# Designing an antibody against a Bacillus wiedmannii CdiI protein

The target is a CdiI immunity protein domain-containing protein from Bacillus wiedmannii.

Target sequence: MDKIPPILLTNIDTLDAVFQFLAGTFHQDTFYEDALKELLEETHKEYLQDAIVFLSEFLKNDYSSEEKREYIRYSADGIYFEGLEITPLEWLENIVEILKQTVRVY

Starting antibody Fv, with heavy (HC) and light (LC) chains each numbered sequentially: VH: QVQLKQSGPGLVQPSQSLSITCTVSGFPLISYPVHWVRQSPGKGLEWLGLIITSEIKSYSPAFISRLSISEDNSKSQVFFKMNSLQADDTAIYFCARDDLGNGVIAMAYWGQGTSVTVSS VL: DIVMTQSQKFMSTTVGDRVSITCKASQNIDDWLAWYQQKPGQSPKLLIYSATNRYTGVPDRFTGSGSGTDFTLTISNMQSEDLADYFCQQDYDVHSITFGGGTKLEIK

Here is the predicted structure of the unmutated complex.
């Protein structure tokens, strides 16, 4: 339930990076849009590039879509995905996309 | 449903400023870059600039000296302002959203266009 | 700036034909190229991104090919609704995105 999903015990370094990024950025004390704006504007380009790598590695892993969605919900627990009308997986794909485009503009 | 709706057409005197508001719906503005593109018979399609956030913008070199793009996320609005218009700035101006993978910039959703005529 | 050249401004065609529209970049742009369709009085519509990938909802008869400097949009089994203007766009340089001059498909 609140334990780490079983699928994610096999790639600890990537999982930890994903958790630290999502939990640190989208925690319960922030509005989603403000958190994203702050991330994009105040984070060094090198960190955004690193996040693109470990988030993309997570998205490409052989885990099922449901296992990935569970981990995203666990890690970004400040996000109410039903209110966004988007699955956690689709949401994270969009996050990676805006990171990639932001890095290109810097 | 994703929509971009632009403020209405304009007749502008030479050397005056053009302002267009692009109001978006169906998506959070912060999550998607918004571009401005214009189209004229003589010059075809010209990219003018993009905005990701109020602090993260890019302007075409040809327009950077007279173009300002800004946004208000709380109103889901992007603002386009171009100064010192001349006759060859007569065009249809579009706002557009890009939303494709791998950092690709290609515009999938477009506003209806704002026809701007600069009287001679 | 990266200049995108569509050497044919007009192409005559008939329904059922196979049509190839070309676009040439003034320098290598890898696969950072998109194709748009535009009908009179309408906004552009995205067809192809990354040189070869069809955007959602675009019919299979539209095929993008090429990389580097030479790119082609091919329409197989031409339909009447495909009569439009077609533009290429590079995003290799995010600070100076540019479009081709366009190619208009007309009925022969």
């Amino acid at each position: 339930m609140d334990k780490i999903p079983p699928i994610l015990l096999t790639n600890i370094d990537t999982l930890d990076a994903v958790f630290q990024f999502l939990a640190g950025t989208f925690h319960q004390d922030t509005f989603y849009e403000d958190a994203l704006k702050e991330l994009l504007e105040e984070t060094h380009k090198e960190y955004l590039q690193d996040a693109i790598v470990f988030l993309s590695e997570f998205l490409k892993n052989d885990y099922s879509s449901e296992e990935k969605r569970e981990y995203i919900r666990y890690s970004a627990d400040g996000i109410y995905f039903e209110g966004l009308e988007i699955t956690p997986l689709e949401w994270l794909e969009n996050i990676v996309e805006i990171l990639k485009q932001t890095v290109r503009v810097y | 449903q994703v929509q971009l709706k632009q403020s209405g057409p304009g007749l502008v005197q030479p050397s005056q400023s053009l302002s267009i508001t692009c109001t978006v719906s169906g998506f959070p503005l912060i999550s998607y870059p918004v571009h401005w593109v214009r189209q004229s018979p003589g010059k075809g399609l010209e990219w003018l600039g993009l905005i990701i956030t109020s602090e993260i913008k890019s302007y075409s070199p040809a327009f950077i000296s007279r173009l300002s793009i800004s946004e208000d996320n709380s109103k889901s609005q992007v603002f386009f302002k171009m100064n010192s218009l001349q006759a060859d700035d007569t065009a249809i101006y579009f706002c557009a959203r890009d939303d494709l993978g791998n950092g690709v910039i290609a515009m999938a959703y477009w506003g209806q266009g704002t026809s701007v005529t600069v009287s001679s | 700036d990266i200049v995108m050249t569509q050497s044919q401004k007009f192409m005559s065609t008939t329904v059922g034909d196979r049509v190839s529209i070309t676009c040439k970049a003034s320098q290598n742009i890898d696969d950072w190229l998109a194709w748009y369709q535009q009908k009179p009085g309408q906004s552009p519509k995205l067809l192809i991104y990354s040189a070869t990938n069809r955007y959602t909802g675009v019919p299979d008869r539209f095929t993008g090919s090429g990389s580097g400097t030479d790119f082609t949009l091919t329409i197989s089994n031409m339909q009447s609704e495909d009569l439009a203007d077609y533009f290429c766009q590079q995003d290799y340089d995010v600070h100076s995105i540019t479009f081709g001059g366009g190619t208009k498909l007309e009925i022969k």

All structures and binding effects here come from computation, not measurement.

## 1. LC V94Y

What does tyrosine do at this CDR-L3 position?

Prediction: LC V94Y leaves affinity about the same. Valine packs against target R104; tyrosine also reaches V105 and hydrogen-bonds to Q101. Elsewhere, HC Y32 loses its bond to target N94 and other packing shifts, so gains and losses may cancel. The starting design remains the current lead.

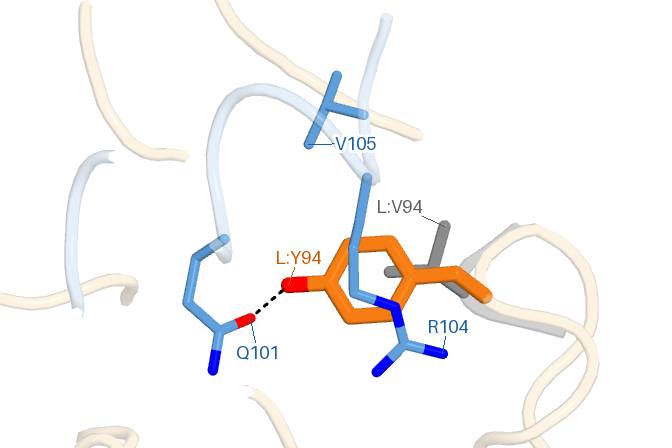
LC V94Y with target Q101, R104 and V105; in close-ups, the old side chain is gray, the new one orange and the target blue. Each close-up shows one of several predicted models, with close polar atoms joined by dashes; the text follows the consensus of the predictions, so the two can differ.

## 2. HC I30L

How does leucine compare with isoleucine in CDR-H1?

Prediction: HC I30L makes little difference to binding. Isoleucine rests on target E33, L36 and K37. Leucine misses K37, and HC S31 loses its hydrogen bond to target Y32. Either hydrophobic shape seems adequate, and isoleucine stays.

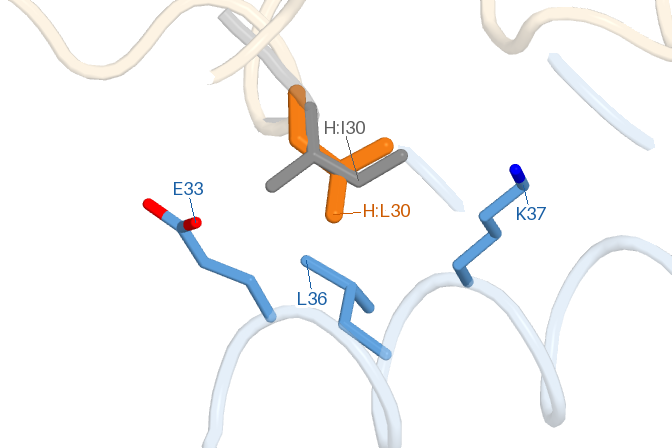
HC I30L beside target E33, L36 and K37.

## 3. HC G103K

What happens when a CDR-H3 glycine becomes lysine?

Prediction: Affinity is lower with HC G103K. Glycine hydrogen-bonds through its backbone to target E97 and R104, whereas lysine only grazes E97 and Q101. The backbone bonds from HC N102 to target E97 and HC V104 to target Q101 also disappear. A side chain here probably disturbs the loop, and the change is dropped.

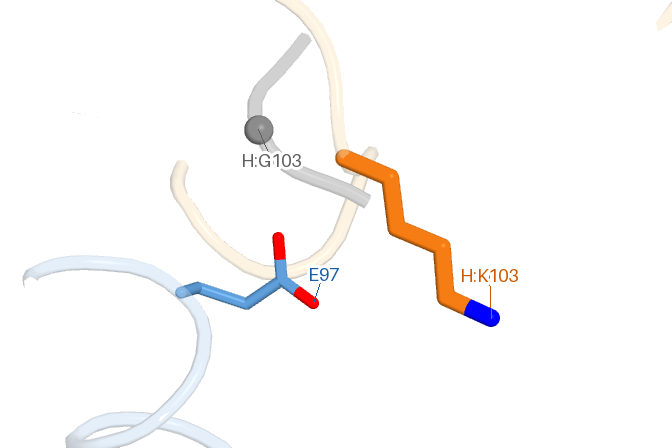
HC G103K near target E97, with the old binder overlaid on the new pose.

## 4. HC D98T

How does a neutral threonine fare in place of this CDR-H3 aspartate?

Prediction: HC D98T is predicted to boost binding. Aspartate hydrogen-bonds to target Q101 but sits close to E97, another negative charge. Threonine makes only faint contact with Q101 in this model, while HC I105 now packs against that residue. Relief of charge repulsion is the likely benefit. This candidate becomes the current lead.

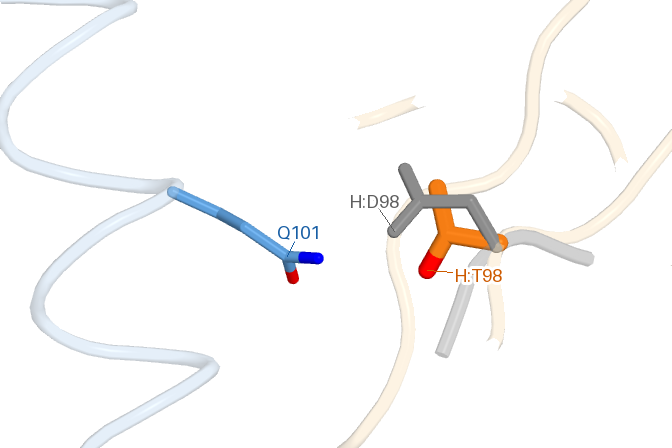
HC D98T beside target Q101.

## 5. HC I105F

What does an aromatic ring do further along CDR-H3?

Prediction: The effect of HC I105F is positive. Isoleucine packs against target Q101 alone, while phenylalanine extends to R104 and V105. The broad ring probably covers more of this helix, outweighing a lost contact between HC I56 and target T102. The change joins HC D98T in the current lead.

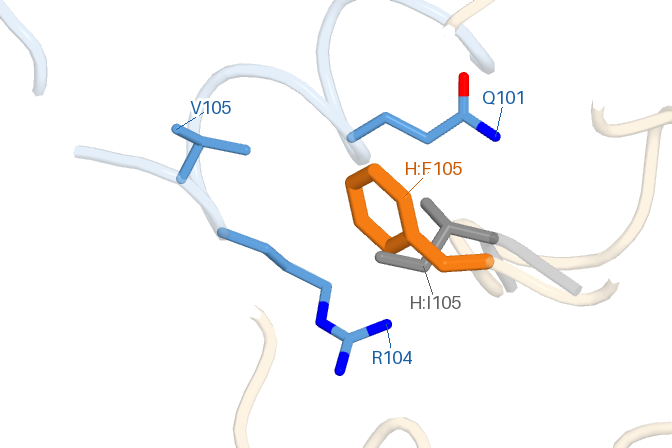
HC I105F with target Q101, R104 and V105.

## 6. HC V104T

What if a CDR-H3 valine trades a methyl group for a hydroxyl?

Prediction: Affinity is higher with HC V104T. Valine and threonine make the same backbone hydrogen bond to target Q101, so the contacts don't explain the gain. A compact, polar side chain may suit these charged surroundings better. The current lead now carries HC D98T, I105F and V104T.

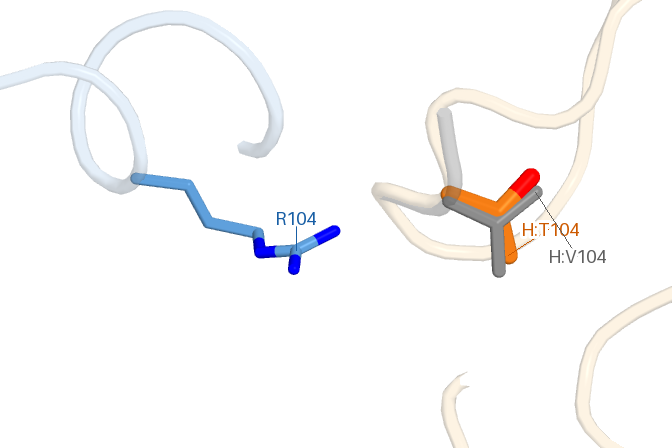
HC V104T near target R104.

## 7. HC P33L

How does leucine compare with proline in CDR-H1?

Prediction: HC P33L leaves affinity essentially unchanged. Proline lies against target I98 and Q101, and leucine keeps only Q101. HC Y32 gains packing on target N94 while HC I52 loses target V105, which may amount to an even trade. Proline stays.

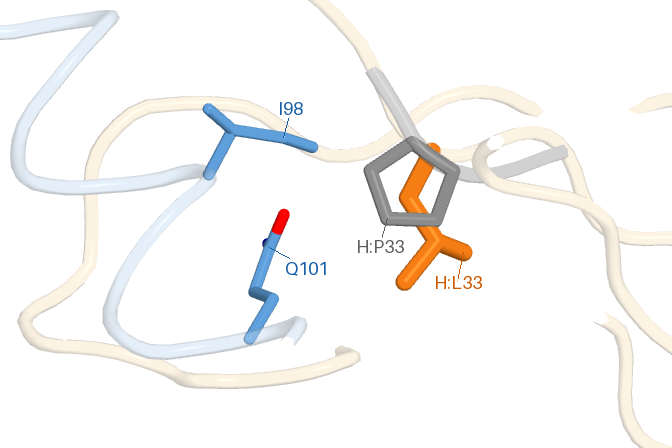
HC P33L with target I98 and Q101.

## 8. LC V94P

What does a rigid proline do in CDR-L3?

Prediction: The effect of LC V94P is neutral. In the current lead, valine touches target R104 and V105, and proline does likewise. With tyrosine also tolerated earlier, this position appears permissive. Valine is retained.

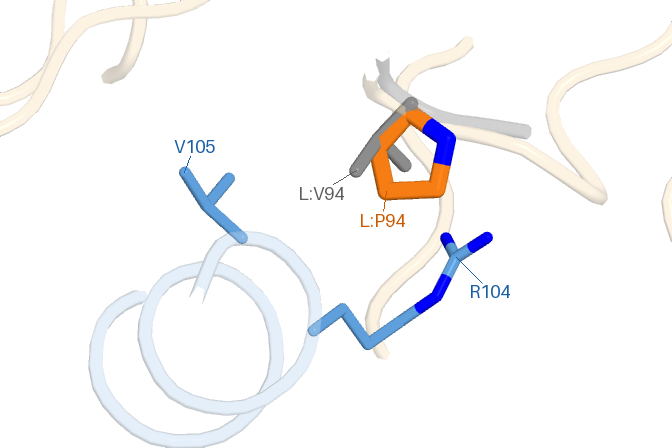
LC V94P beside target R104 and V105.

## 9. HC T104Y

What happens when this CDR-H3 hydroxyl sits on a large ring?

Prediction: HC T104Y is predicted to diminish binding sharply. The backbone bond to target Q101 survives, and HC T53 loses packing on target L40, which hardly explains so large a drop. The ring may be too bulky for the loop's bound shape. The current lead keeps threonine.

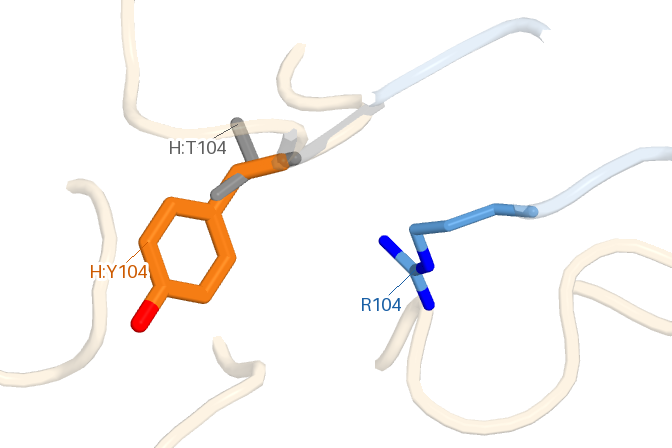
HC T104Y near target R104.

## 10. HC G103I

How does a branched hydrophobic residue fare in place of the glycine?

Prediction: Affinity is much lower with HC G103I. Isoleucine packs against target K100 and keeps the backbone bond to R104, but loses the one to E97. HC G101 and N102 also let go of target E97, and HC N102 of target K100. The new packing seems a poor exchange for that network, so glycine stays.

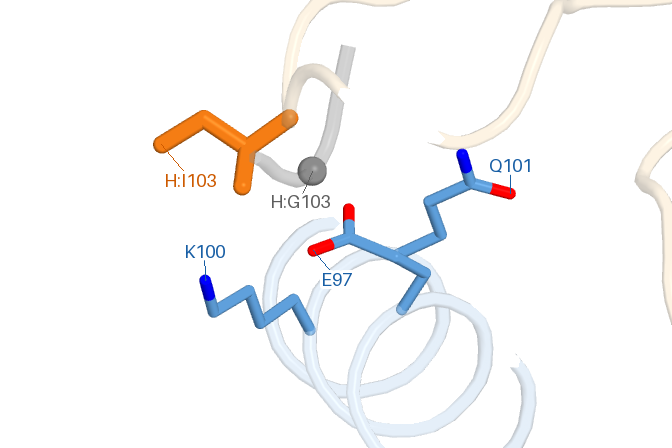
HC G103I with target E97, K100 and Q101.

## 11. HC L100Q

What does a polar amide do in place of a CDR-H3 leucine?

Prediction: HC L100Q has little effect on binding. Leucine packs against target N94 and E97; glutamine keeps the E97 contact and hydrogen-bonds to N94. That bond may merely repay the cost of taking an amide out of water. The current lead is unchanged.

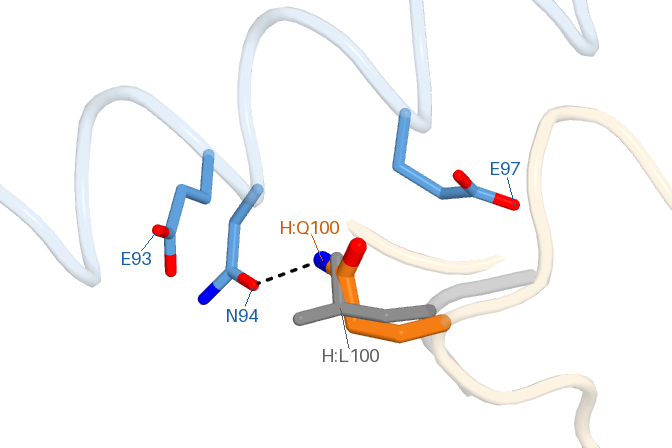
HC L100Q with target E93, N94 and E97.

## 12. HC G103Y

What happens with tyrosine at the glycine position?

Prediction: The effect of HC G103Y is strongly negative. Tyrosine packs against target K3, I4, K100 and R104 and keeps the backbone bond to R104, which LC Y92 now bonds to as well. However, glycine's bond to target E97 is gone. That loss, perhaps with loop strain, appears to outweigh the broader contact. The candidate is set aside.

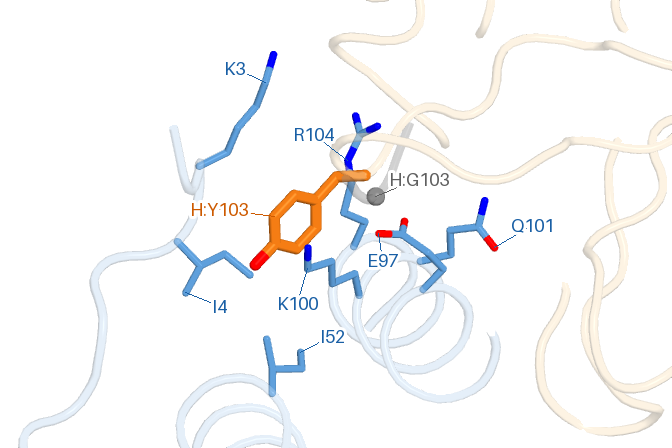
HC G103Y with target residues including K3, I4, E97, K100 and R104.

## 13. HC G103Q

How does flexible, uncharged glutamine fare at the same spot?

Prediction: HC G103Q is predicted to diminish binding. Glutamine preserves glycine's backbone bonds to target E97 and R104 and adds packing on K100. Yet HC N102 loses its bonds to target E97 and K100, and HC T98 loses a bond it makes to target Q101 in the current lead. The cost seems to fall on the rest of the loop, and glycine remains.

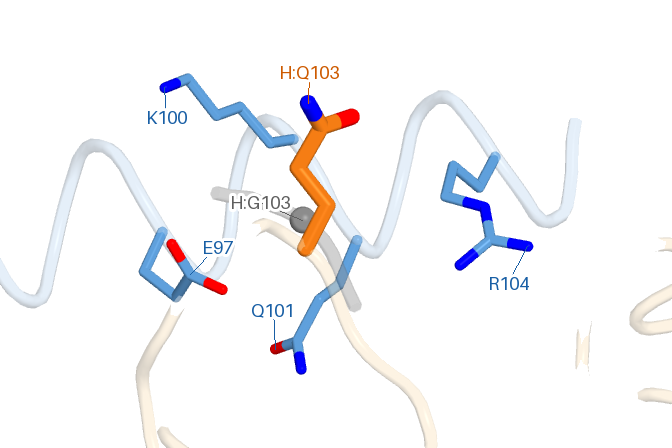
HC G103Q with target E97, K100, Q101 and R104.

## 14. HC T104I

How does isoleucine compare with threonine in CDR-H3?

Prediction: Affinity is lower with HC T104I. The backbone bond to target Q101 persists and LC Y92 gains one to target R104, but HC L100 slips off target N94 and E97, and HC T53 off target L40. Alongside valine and tyrosine, this suggests the position prefers something small and polar. Threonine stays.

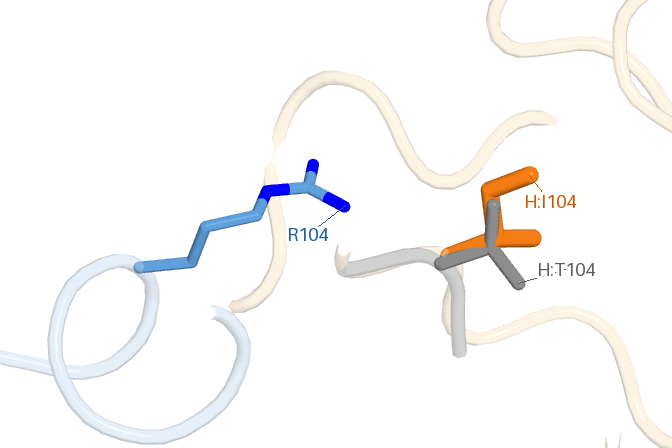
HC T104I near target R104.

## 15. HC G103P

What if the glycine's flexibility gives way to proline's ring?

Prediction: HC G103P has a large negative effect. The backbone bond to target R104 remains, but proline has no backbone NH to offer E97. HC G101 and N102 lose their bonds to target E97 too, and HC N102 its bond to target K100. Extra packing by HC L50 and I56 apparently cannot compensate, and the change is dropped.

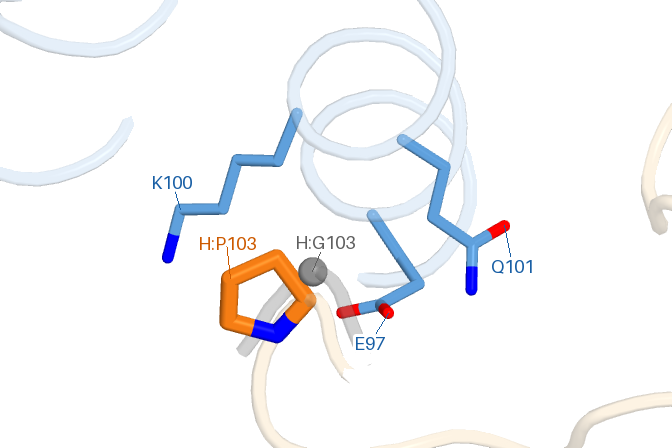
HC G103P with target E97, K100 and Q101.

## What this target wants from a binder

The best design is candidate 6, combining HC D98T, V104T and I105F. Its predicted affinity is much higher than the starting design's, and its interface is modelled with confidence.

Final sequence: VH: QVQLKQSGPGLVQPSQSLSITCTVSGFPLISYPVHWVRQSPGKGLEWLGLIITSEIKSYSPAFISRLSISEDNSKSQVFFKMNSLQADDTAIYFCARTDLGNGTFAMAYWGQGTSVTVSS VL: DIVMTQSQKFMSTTVGDRVSITCKASQNIDDWLAWYQQKPGQSPKLLIYSATNRYTGVPDRFTGSGSGTDFTLTISNMQSEDLADYFCQQDYDVHSITFGGGTKLEIK

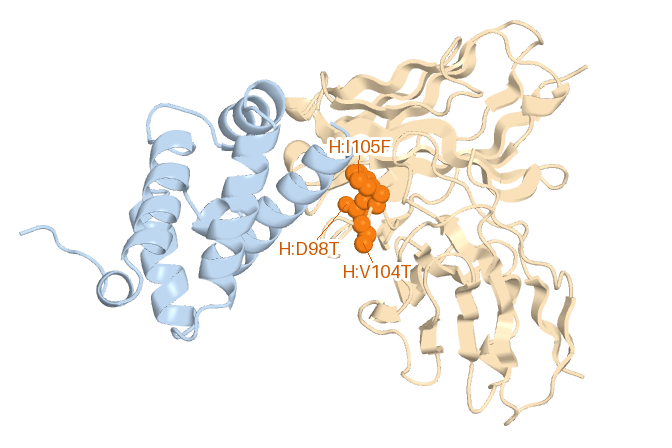
The final complex, with the target pale blue, the binder pale orange and the changed side chains as orange spheres.

The predictions favor a CDR-H3 that fits the target helix bearing E97, K100, Q101 and R104. Backbone hydrogen bonds from HC G101 through T104 carry much of this contact. Around them, the preferred side chains are neutral threonine at HC 98, small polar threonine at HC 104, and phenylalanine at HC 105 to cover target Q101, R104 and V105.

The other loops supply support that was less explored. LC D91 forms a salt bridge with target R104, and LC W32 packs against that arginine. HC T53 hydrogen-bonds to target E41, while hydrophobic HC I52 and I56 together cover target L40, I98, V105 and Y106. HC 30, 33 and 100 and LC 94 tolerate the changes tried, without predicted gain.

The predictions argue against a negative charge at HC 98, a bulky or more hydrophobic residue at HC 104, and replacing HC G103. Every substitute tried for that glycine weakens the loop's modelled hydrogen bonding to target E97 and lowers predicted affinity, even when it adds packing of its own.